The target is a MerR-like DNA binding protein from Desulfobotulus, possibly a single domain of it: MQPLRIVSRELDIPVPTLHSWIRSGRLSSEKSPGGERLVSADEVRKLPRFLRRSAKPPIPDEDAADMREAMRLTGWQPTTINKKAVRNEIRSCITFGGRRLFSRQELLEIQQRQGKARERAKILHRGQKKCACCGRQPVAPGLRMLCRGCYLKGDERGEV

The starting design is a 63-residue minibinder: SLSYDELADLAYDRLVREFGPERMALYQRIQDSGNPSNDDEARFMRLVHRKFDEFVDEFRAAQ

This is the structural model for those sequences.
């Protein structure tokens, strides 16, 4: 048996929310001789943890990351993270207390993809550096500023 | 002196009296659905929660 204050703190459910469920009959409670409202462990296990608009299946506790950790893993600002969560671009669950939680595993995958994208951009940038003479073709490997075609012709207009 | 749970019980009774049965039935429907349907309901829910905390503080100060 646990007092409502403890249940509220542990599950992030507002106390008036718990009272509303007691009054509607969704949550059974007992009054102690001292007037406290007590809830059994069986009733606590049945309580919903997240709002209906949350991800399915719910994010398990061991995988749950808060906003601060999400910022650290992705490098995004809170507004960006919230936008992606609202657009269902990342998984999130919202507690009855209004806290948004994220999947740590998904955030780590995003971090890894960001790293791969940065590496691919470096490779593409190297390939898009343009010939100083013609301005149309990439600089060839081992040549200073010219594509292979301009280099072989002996035309070094970029030196003018 | 009363515990927080005892104060909370008194505060919820005060909510029911202050808002009345129709508004508290709306509050219960919002909590049962787990999501306010529009901005007015979200504002109402926040008002109820704010008044609850105020009533707890009032009862605590009175003992």
């Amino acid at each position: 048996m646990q007092p409502l204050r403890i249940v509220s703190r542990e599950l992030d459910i507002p106390v008036p929310t718990l009272h509303s469920w007691i009054r509607s009959g969704r949550l059974s409670s007992e009054k102690s001789p001292g007037g406290e409202r007590l809830v059994s462990a069986d009733e606590v296990r049945k309580l919903p943890r997240f709002l209906r608009r949350s991800a399915k299946p719910p994010i398990p506790d061991e995988d749950a990351a808060d906003m601060r950790e999400a910022m650290r893993l992705t490098g995004w600002q809170p507004t960006t993270i919230n936008k992606k969560a609202v657009r269902n671009e990342i998984r999130s669950c919202i507690t009855f207390g209004g806290r948004r939680l994220f999947s740590r595993q998904e955030l780590l995958e995003i971090q890894q993809r960001q790293g791969k994208a940065r590496e691919r951009a470096k490779i593409l940038h190297r390939g898009q550096k343009k010939c100083a003479c013609c301005g149309r073709q990439p600089v060839a490997p081992g040549l200073r500023m010219l594509c292979r075609g301009c280099y072989l012709k002996g035309d070094e207009r970029g030196e003018v | 002196s009363l515990s927080y749970d005892e104060l909370a019980d008194l505060a919820y009774d005060r909510l029911v009296r202050e808002f009345g049965p129709e508004r508290m039935a709306l509050y219960q429907r919002i909590q049962d659905s787990g999501n306010p349907s529009n901005d007015d309901e979200a504002r109402f829910m926040r008002l109820v929660h704010r008044k609850f905390d105020e009533f707890v503080d009032e009862f605590r100060a009175a003992q």

The site centres on the helical stretch of the target from V15 to S24, flanked by strand residues K31, E36 and R37 and loop residues R26, R52 and R53. Binder helix 1 runs past H19 and R23 to the strands, helix 2 meets T17 and S20, and helix 3 covers P14 to P16. All structures and binding changes described here come from computation, with no laboratory measurement. Each round modifies the incumbent, the best design so far, and is compared with it.

With D5N installed in helix 1, the binder is predicted to be far inferior. D5 lies against target E36, so a neutral amide might be expected to relieve repulsion between the acids. Instead, the variant has no reliable placement on the target. The contacts do not explain this, and D5 stays.

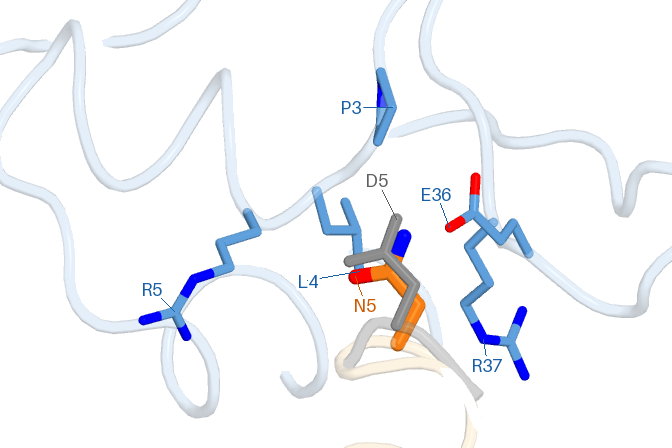
D5N near target R5, E36 and R37, with the old side chain gray, the new one orange and target residues blue. Only one of the repeated predictions is pictured each time, with dashes for its possible hydrogen bonds; only those that persist from model to model count as bonds in the text.

Taken on its own, E6F in helix 1 appears to favor binding in the model. The ring rests on target G35, as the glutamate did. Nearby, binder S3 gains a hydrogen bond to target E36 and binder D9 a salt bridge to target R23, while binder Q28 loses its bond to the target S20 backbone. The benefit may therefore come indirectly, from a small resettling of the helix. E6F enters the incumbent.

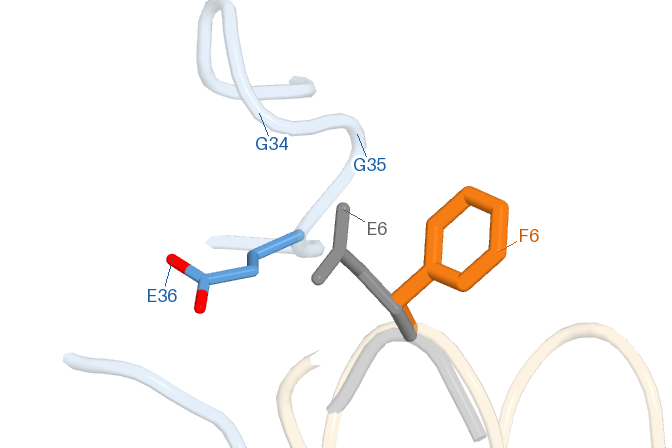
E6F beside target G34, G35 and E36.

Binding is next evaluated for Y4T/F6L/F52R, which is predicted to hurt it badly. In the incumbent, Y4 packs against target R5 and V15, F6 against target G35, and F52 of helix 3 against target V15 and P16. The variant finds no dependable binding mode. Stripping aromatic cover from the nonpolar V15 patch and putting a charge there is a plausible cause, though the substitutions cannot be separated.

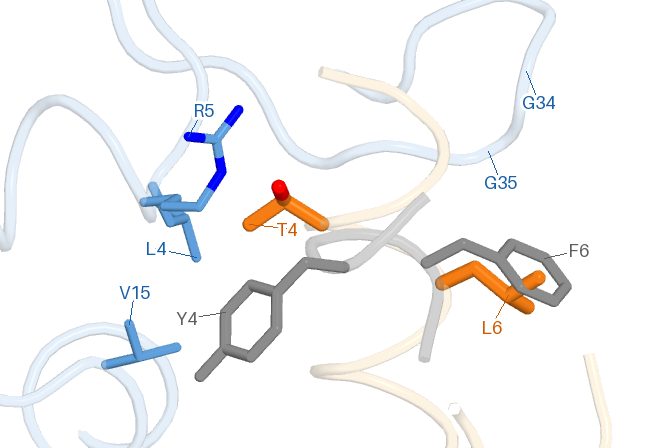
Y4T and F6L, laid onto the earlier design's pose, near target R5, V15 and G35.

According to the prediction, A8Y/D9E/Y12H in helix 1 severely compromises binding. A8 only grazes target V15 and H19, D9 pairs with target R23, K31 and R37, and Y12 lies across target P16, H19, S20 and R23. No trustworthy complex emerges. A tyrosine at 8 may crowd the interface, or the smaller, more polar histidine may cover the target helix poorly, but neither is tested alone.

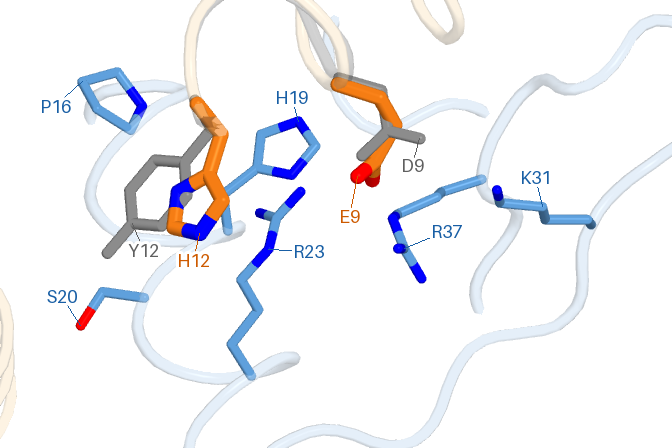
D9E and Y12H, laid onto the earlier design's pose, near target H19, R23, K31 and R37.

The predicted consequence of D9Q/Y27M/S33E is greatly weakened binding. Glutamine cannot reproduce the salt bridges of D9. In helix 2, methionine lacks both the ring that Y27 sets against target P16 and S20 and the hydroxyl available to the target T17 backbone, while S33 has only marginal contact with target R52. The variant's position is too uncertain to show which change matters most.

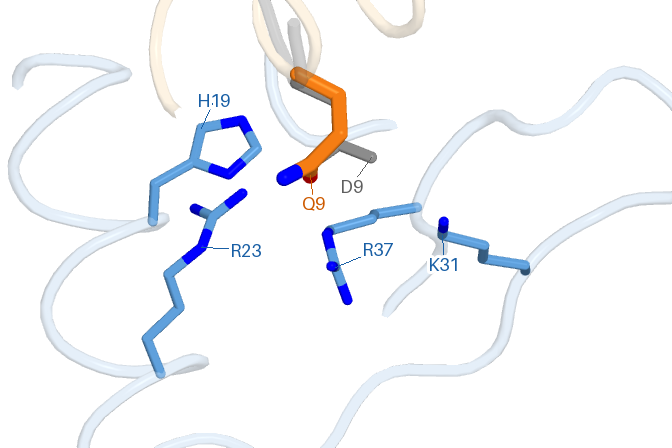
D9Q, laid onto the earlier design's pose, among target H19, R23, K31 and R37.

Relative to the incumbent, D9E/V16I/N35G seems to favor formation of the modelled complex. The longer E9 keeps the salt bridges to target K31 and R37 but gives up target R23, which now packs against I16, where valine made no steady contact. In the binder loop, the hydrogen bond from N35 to target R53 gives way to one from the G35 backbone to target R52. Binder G34 also bonds to R52, backbone to backbone, and binder D32 gains a bond to target S24, although some other helix 2 contacts lapse.

Glycine's flexibility may let the loop lie closer, but the credit belongs to the set, and all three substitutions are carried forward. The result also suggests that D9E was not the main liability in A8Y/D9E/Y12H.

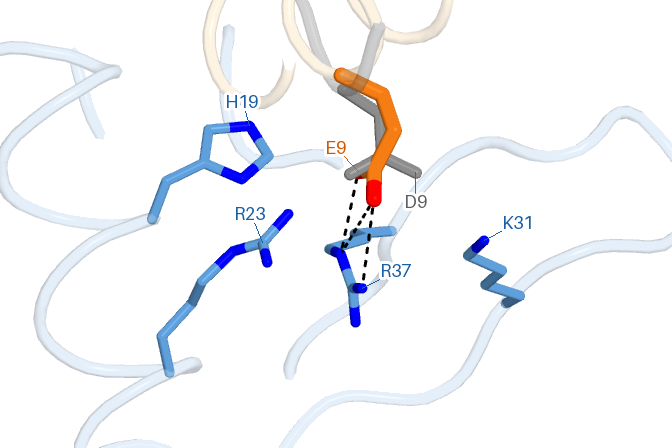
D9E with target H19, R23, K31 and R37.

With E9D/Y12F/Y27W in place, the binder is expected to be much poorer. D9 recovers the salt bridge to target R23, and F12 covers the same residues as the tyrosine. W27 packs on target P16, T17 and S20 but loses the hydrogen bonds that Y27 makes to the P16 and T17 backbone. Further along helix 2, bonds to target W21 and S24 disappear, while the binder loop gains backbone bonds to target R53. Since aspartate served at 9 in earlier incumbents, the aromatic changes are the likelier cause, perhaps through the bulkier tryptophan displacing helix 2.

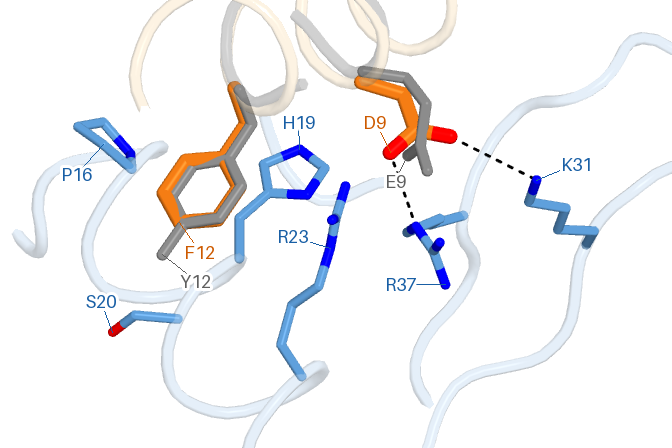
Y12F and E9D with target P16, H19, S20, R23, K31 and R37.

Taken together, F6D/F44L/M45Q appears to be binding-neutral in the model. F6, by now only brushing target G34 and G35, becomes an aspartate that forms a salt bridge with target K31. Positions 44 and 45 in helix 3 have no lasting target contact before or after. Gains and losses elsewhere may offset one another, and position 6 seems not to require a ring in this setting. The incumbent is unchanged.

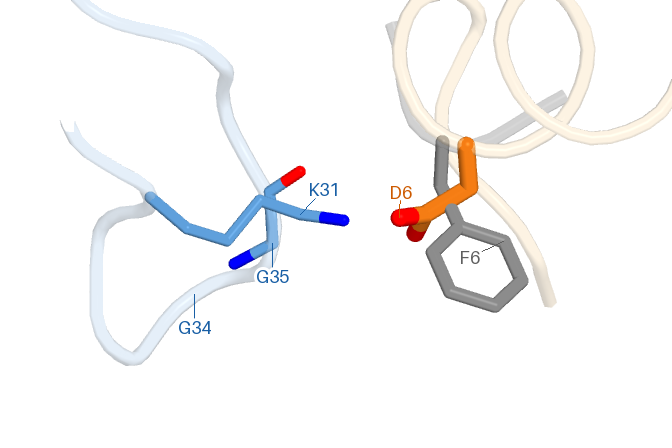
F6D with target K31, G34 and G35.

Evaluation of Y4W/I16L/D32N predicts serious harm to binding. W4 retains the packing against target R5 and V15, but L16 hardly reaches target R23. At the end of helix 2, D32 forms a salt bridge with target R26 and a hydrogen bond with target S24, and N32 trades both for a bond to target W21. Losing an acid opposite an arginine is a reasonable explanation, although the other substitutions may contribute.

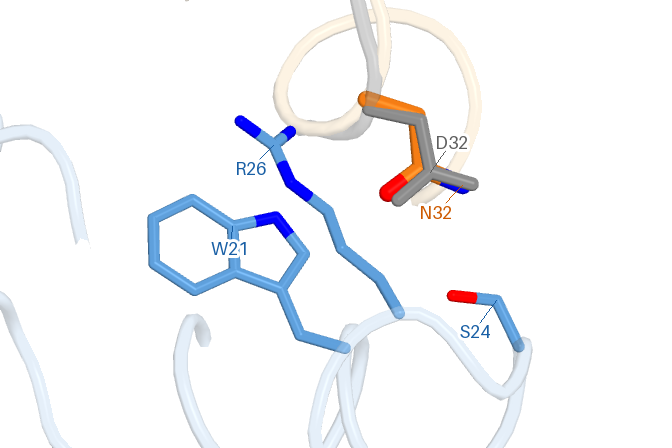
D32N with target W21, S24 and R26.

In the calculation, A42L appears to be neutral. Neither side chain at this helix 3 position makes steady contact with the target, so the added bulk has nothing there to engage. Binder Q31 gains packing on target S20 and binder I16 loses it on target R23, with no evident net effect. A42 is retained.

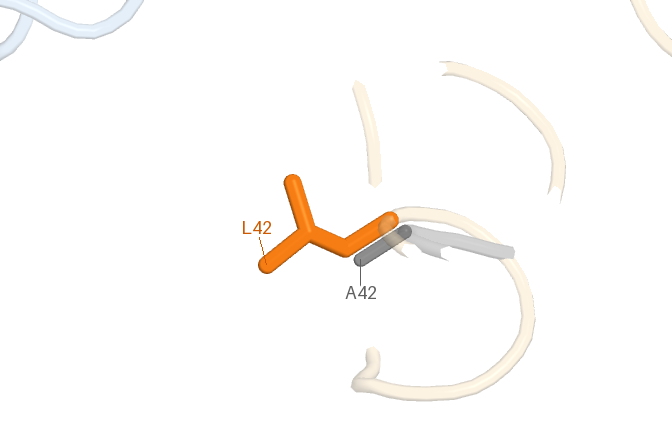
A42L, with no target residue close enough to be drawn.

The computed consequence of Q31A/G34P/E41K is sharply weakened binding. A31 keeps the backbone hydrogen bond to target W21 but loses the side-chain bond and packing that Q31 makes with target T17. P34 rests against target R52 without the backbone bond that glycine made, consistent with proline's rigidity and lack of an amide hydrogen. K41 gives up only the faint contact of E41 with target R52, though it also adds positive charge near a basic loop. Any of these could contribute.

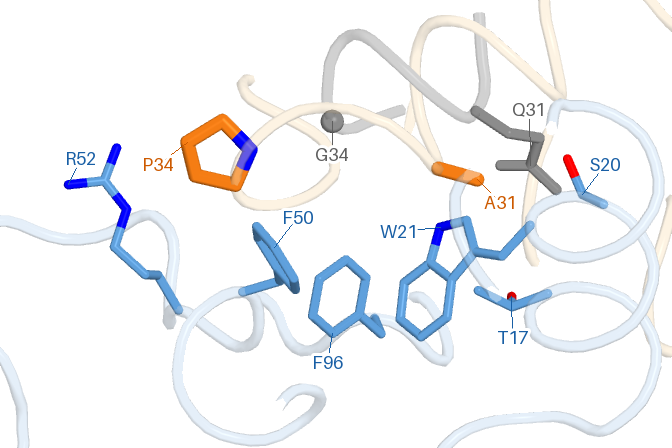
Q31A and G34P with target T17, S20, W21, R52 and F96.

Compared with the incumbent, A8G/E9K/Y12A is predicted to strongly disfavor complex formation. The binder adopts a different pose, in which these positions merely skim a distant region that includes target Q128 and A132. The set reverses the charge facing target K31 and R37, removes the ring lying on the target helix, and puts a helix-destabilizing glycine in helix 1. Together these changes probably leave too little to hold the original site.

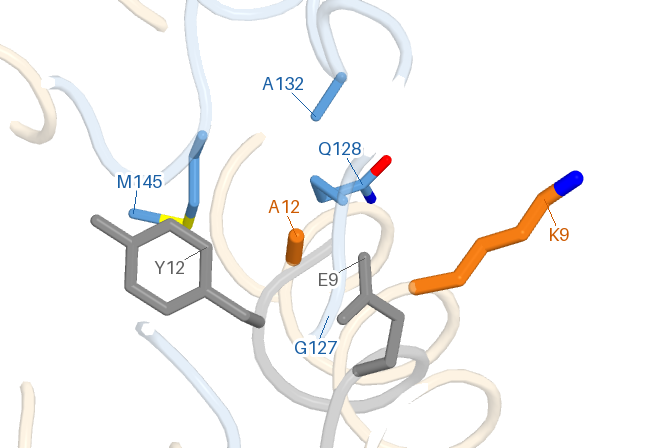
Y12A and E9K, with the old binder laid onto the new pose, near target G127, Q128, A132 and M145.

With S33A installed, the binder is predicted to be equivalent. Serine and alanine alike make only glancing contact with target R52 from the end of helix 2, and nothing else changes. The hydroxyl seems dispensable, but removing it brings no advantage, so S33 stays.

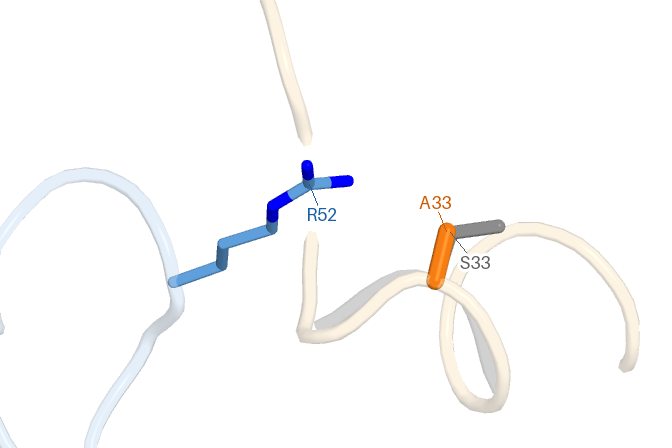
S33A beside target R52.

On its own, E9H appears to disfavor binding strongly in the prediction. Histidine loses the salt bridges to target K31 and R37 and only just reaches target H19. Other contacts along helix 1 also go, including those of binder S3 with target E36 and binder I16 with target R23. This single substitution supports the inference that an acid at 9 anchors the helix, in line with the poor showing of the sets containing glutamine or lysine there.

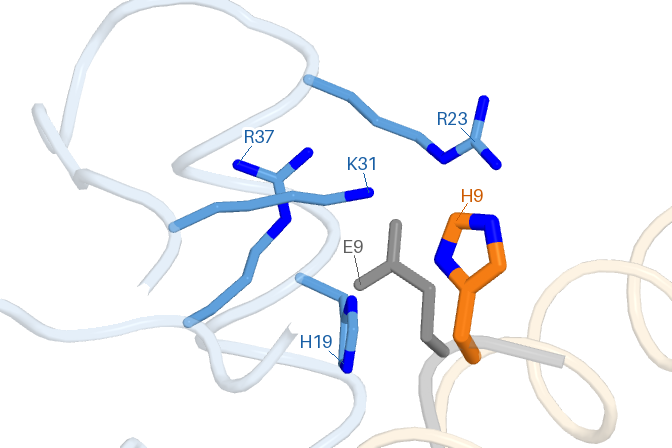
E9H with target H19, R23, K31 and R37.

When F6N/G34F/F52Y is evaluated, it is predicted to hurt binding substantially. N6 remains marginal beside target G35, and Y52 still packs on target V15 and P16. F34 keeps the backbone bond to target R52 and adds packing against target R26, P48 and F96. At the start of helix 1, however, binder S3 and D5 lose hydrogen bonds and binder Y4 leaves target V15. The new bulk may tilt the binder, but the contacts do not identify the cause.

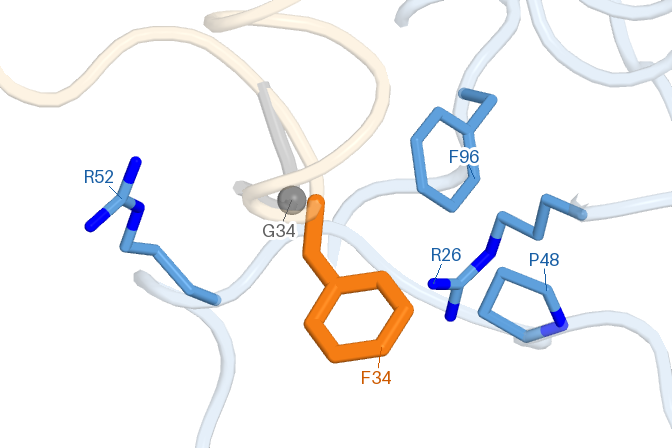
G34F with target R26, P48, R52 and F96.

In the model, G35S appears to compromise binding markedly. The backbone hydrogen bond from binder G35 to target R52 is lost, and serine only skirts target R52 and R53. Binder D32 also shifts against target R26, exchanging packing for a backbone bond. The loop may need glycine's conformational freedom to bond with R52, and serine supplies no alternative like the earlier bond from N35 to target R53.

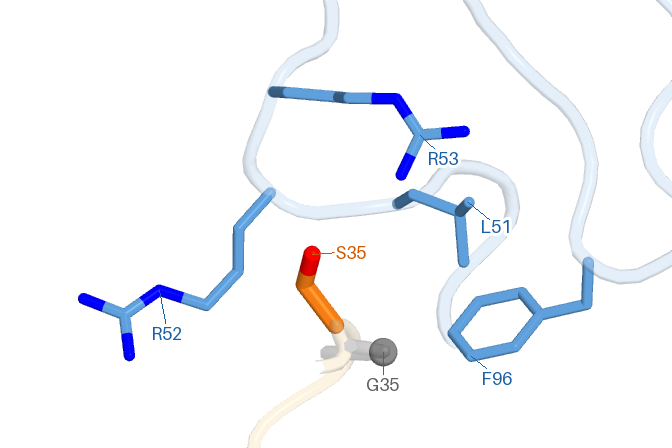
G35S with target L51, R52, R53 and F96.

The best design overall carries E6F/D9E/V16I/N35G, has a confidently modelled interface and is predicted to bind better than the starting design: SLSYDFLAELAYDRLIREFGPERMALYQRIQDSGGPSNDDEARFMRLVHRKFDEFVDEFRAAQ

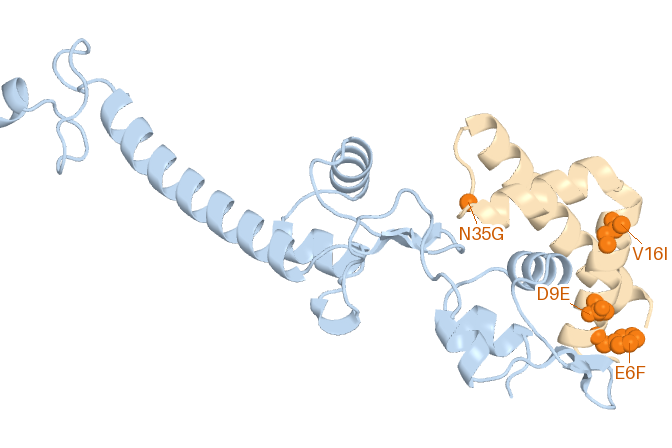
The whole final complex, with the target pale blue, the binder pale orange and side chains that differ from the start as orange spheres.

For this target, the predictions favor a binder that offers acids to the basic side chains and aromatic rings to the surface from V15 to S20. Single substitutions give the firmest support to an acid at binder position 9, facing target K31 and R37, and to glycine over serine at binder position 35, beside target R52. They also favor keeping binder D5, which in the final design bonds to the target R5 backbone despite lying close to target E36.

Evidence from combined substitutions is less specific. It favors retaining binder Y4 and F52 over target V15, Y12 and Y27 along the target helix, Q31 at target T17, D32 at target R26, and G34 in the loop. Binder D13 and I16 at target R23, and H49 at target P14 and P16, complete the main contacts. Binder positions 33, 42, 44 and 45 tolerate the changes tried, and position 6 is compatible with phenylalanine or aspartate. The predictions argue against neutralizing or reversing the interface acids, shrinking the aromatic side chains, and stiffening or enlarging the glycine loop. Even exchanges of one aromatic residue for another at 4, 12, 27 and 52 occur only in sets predicted to bind much worse.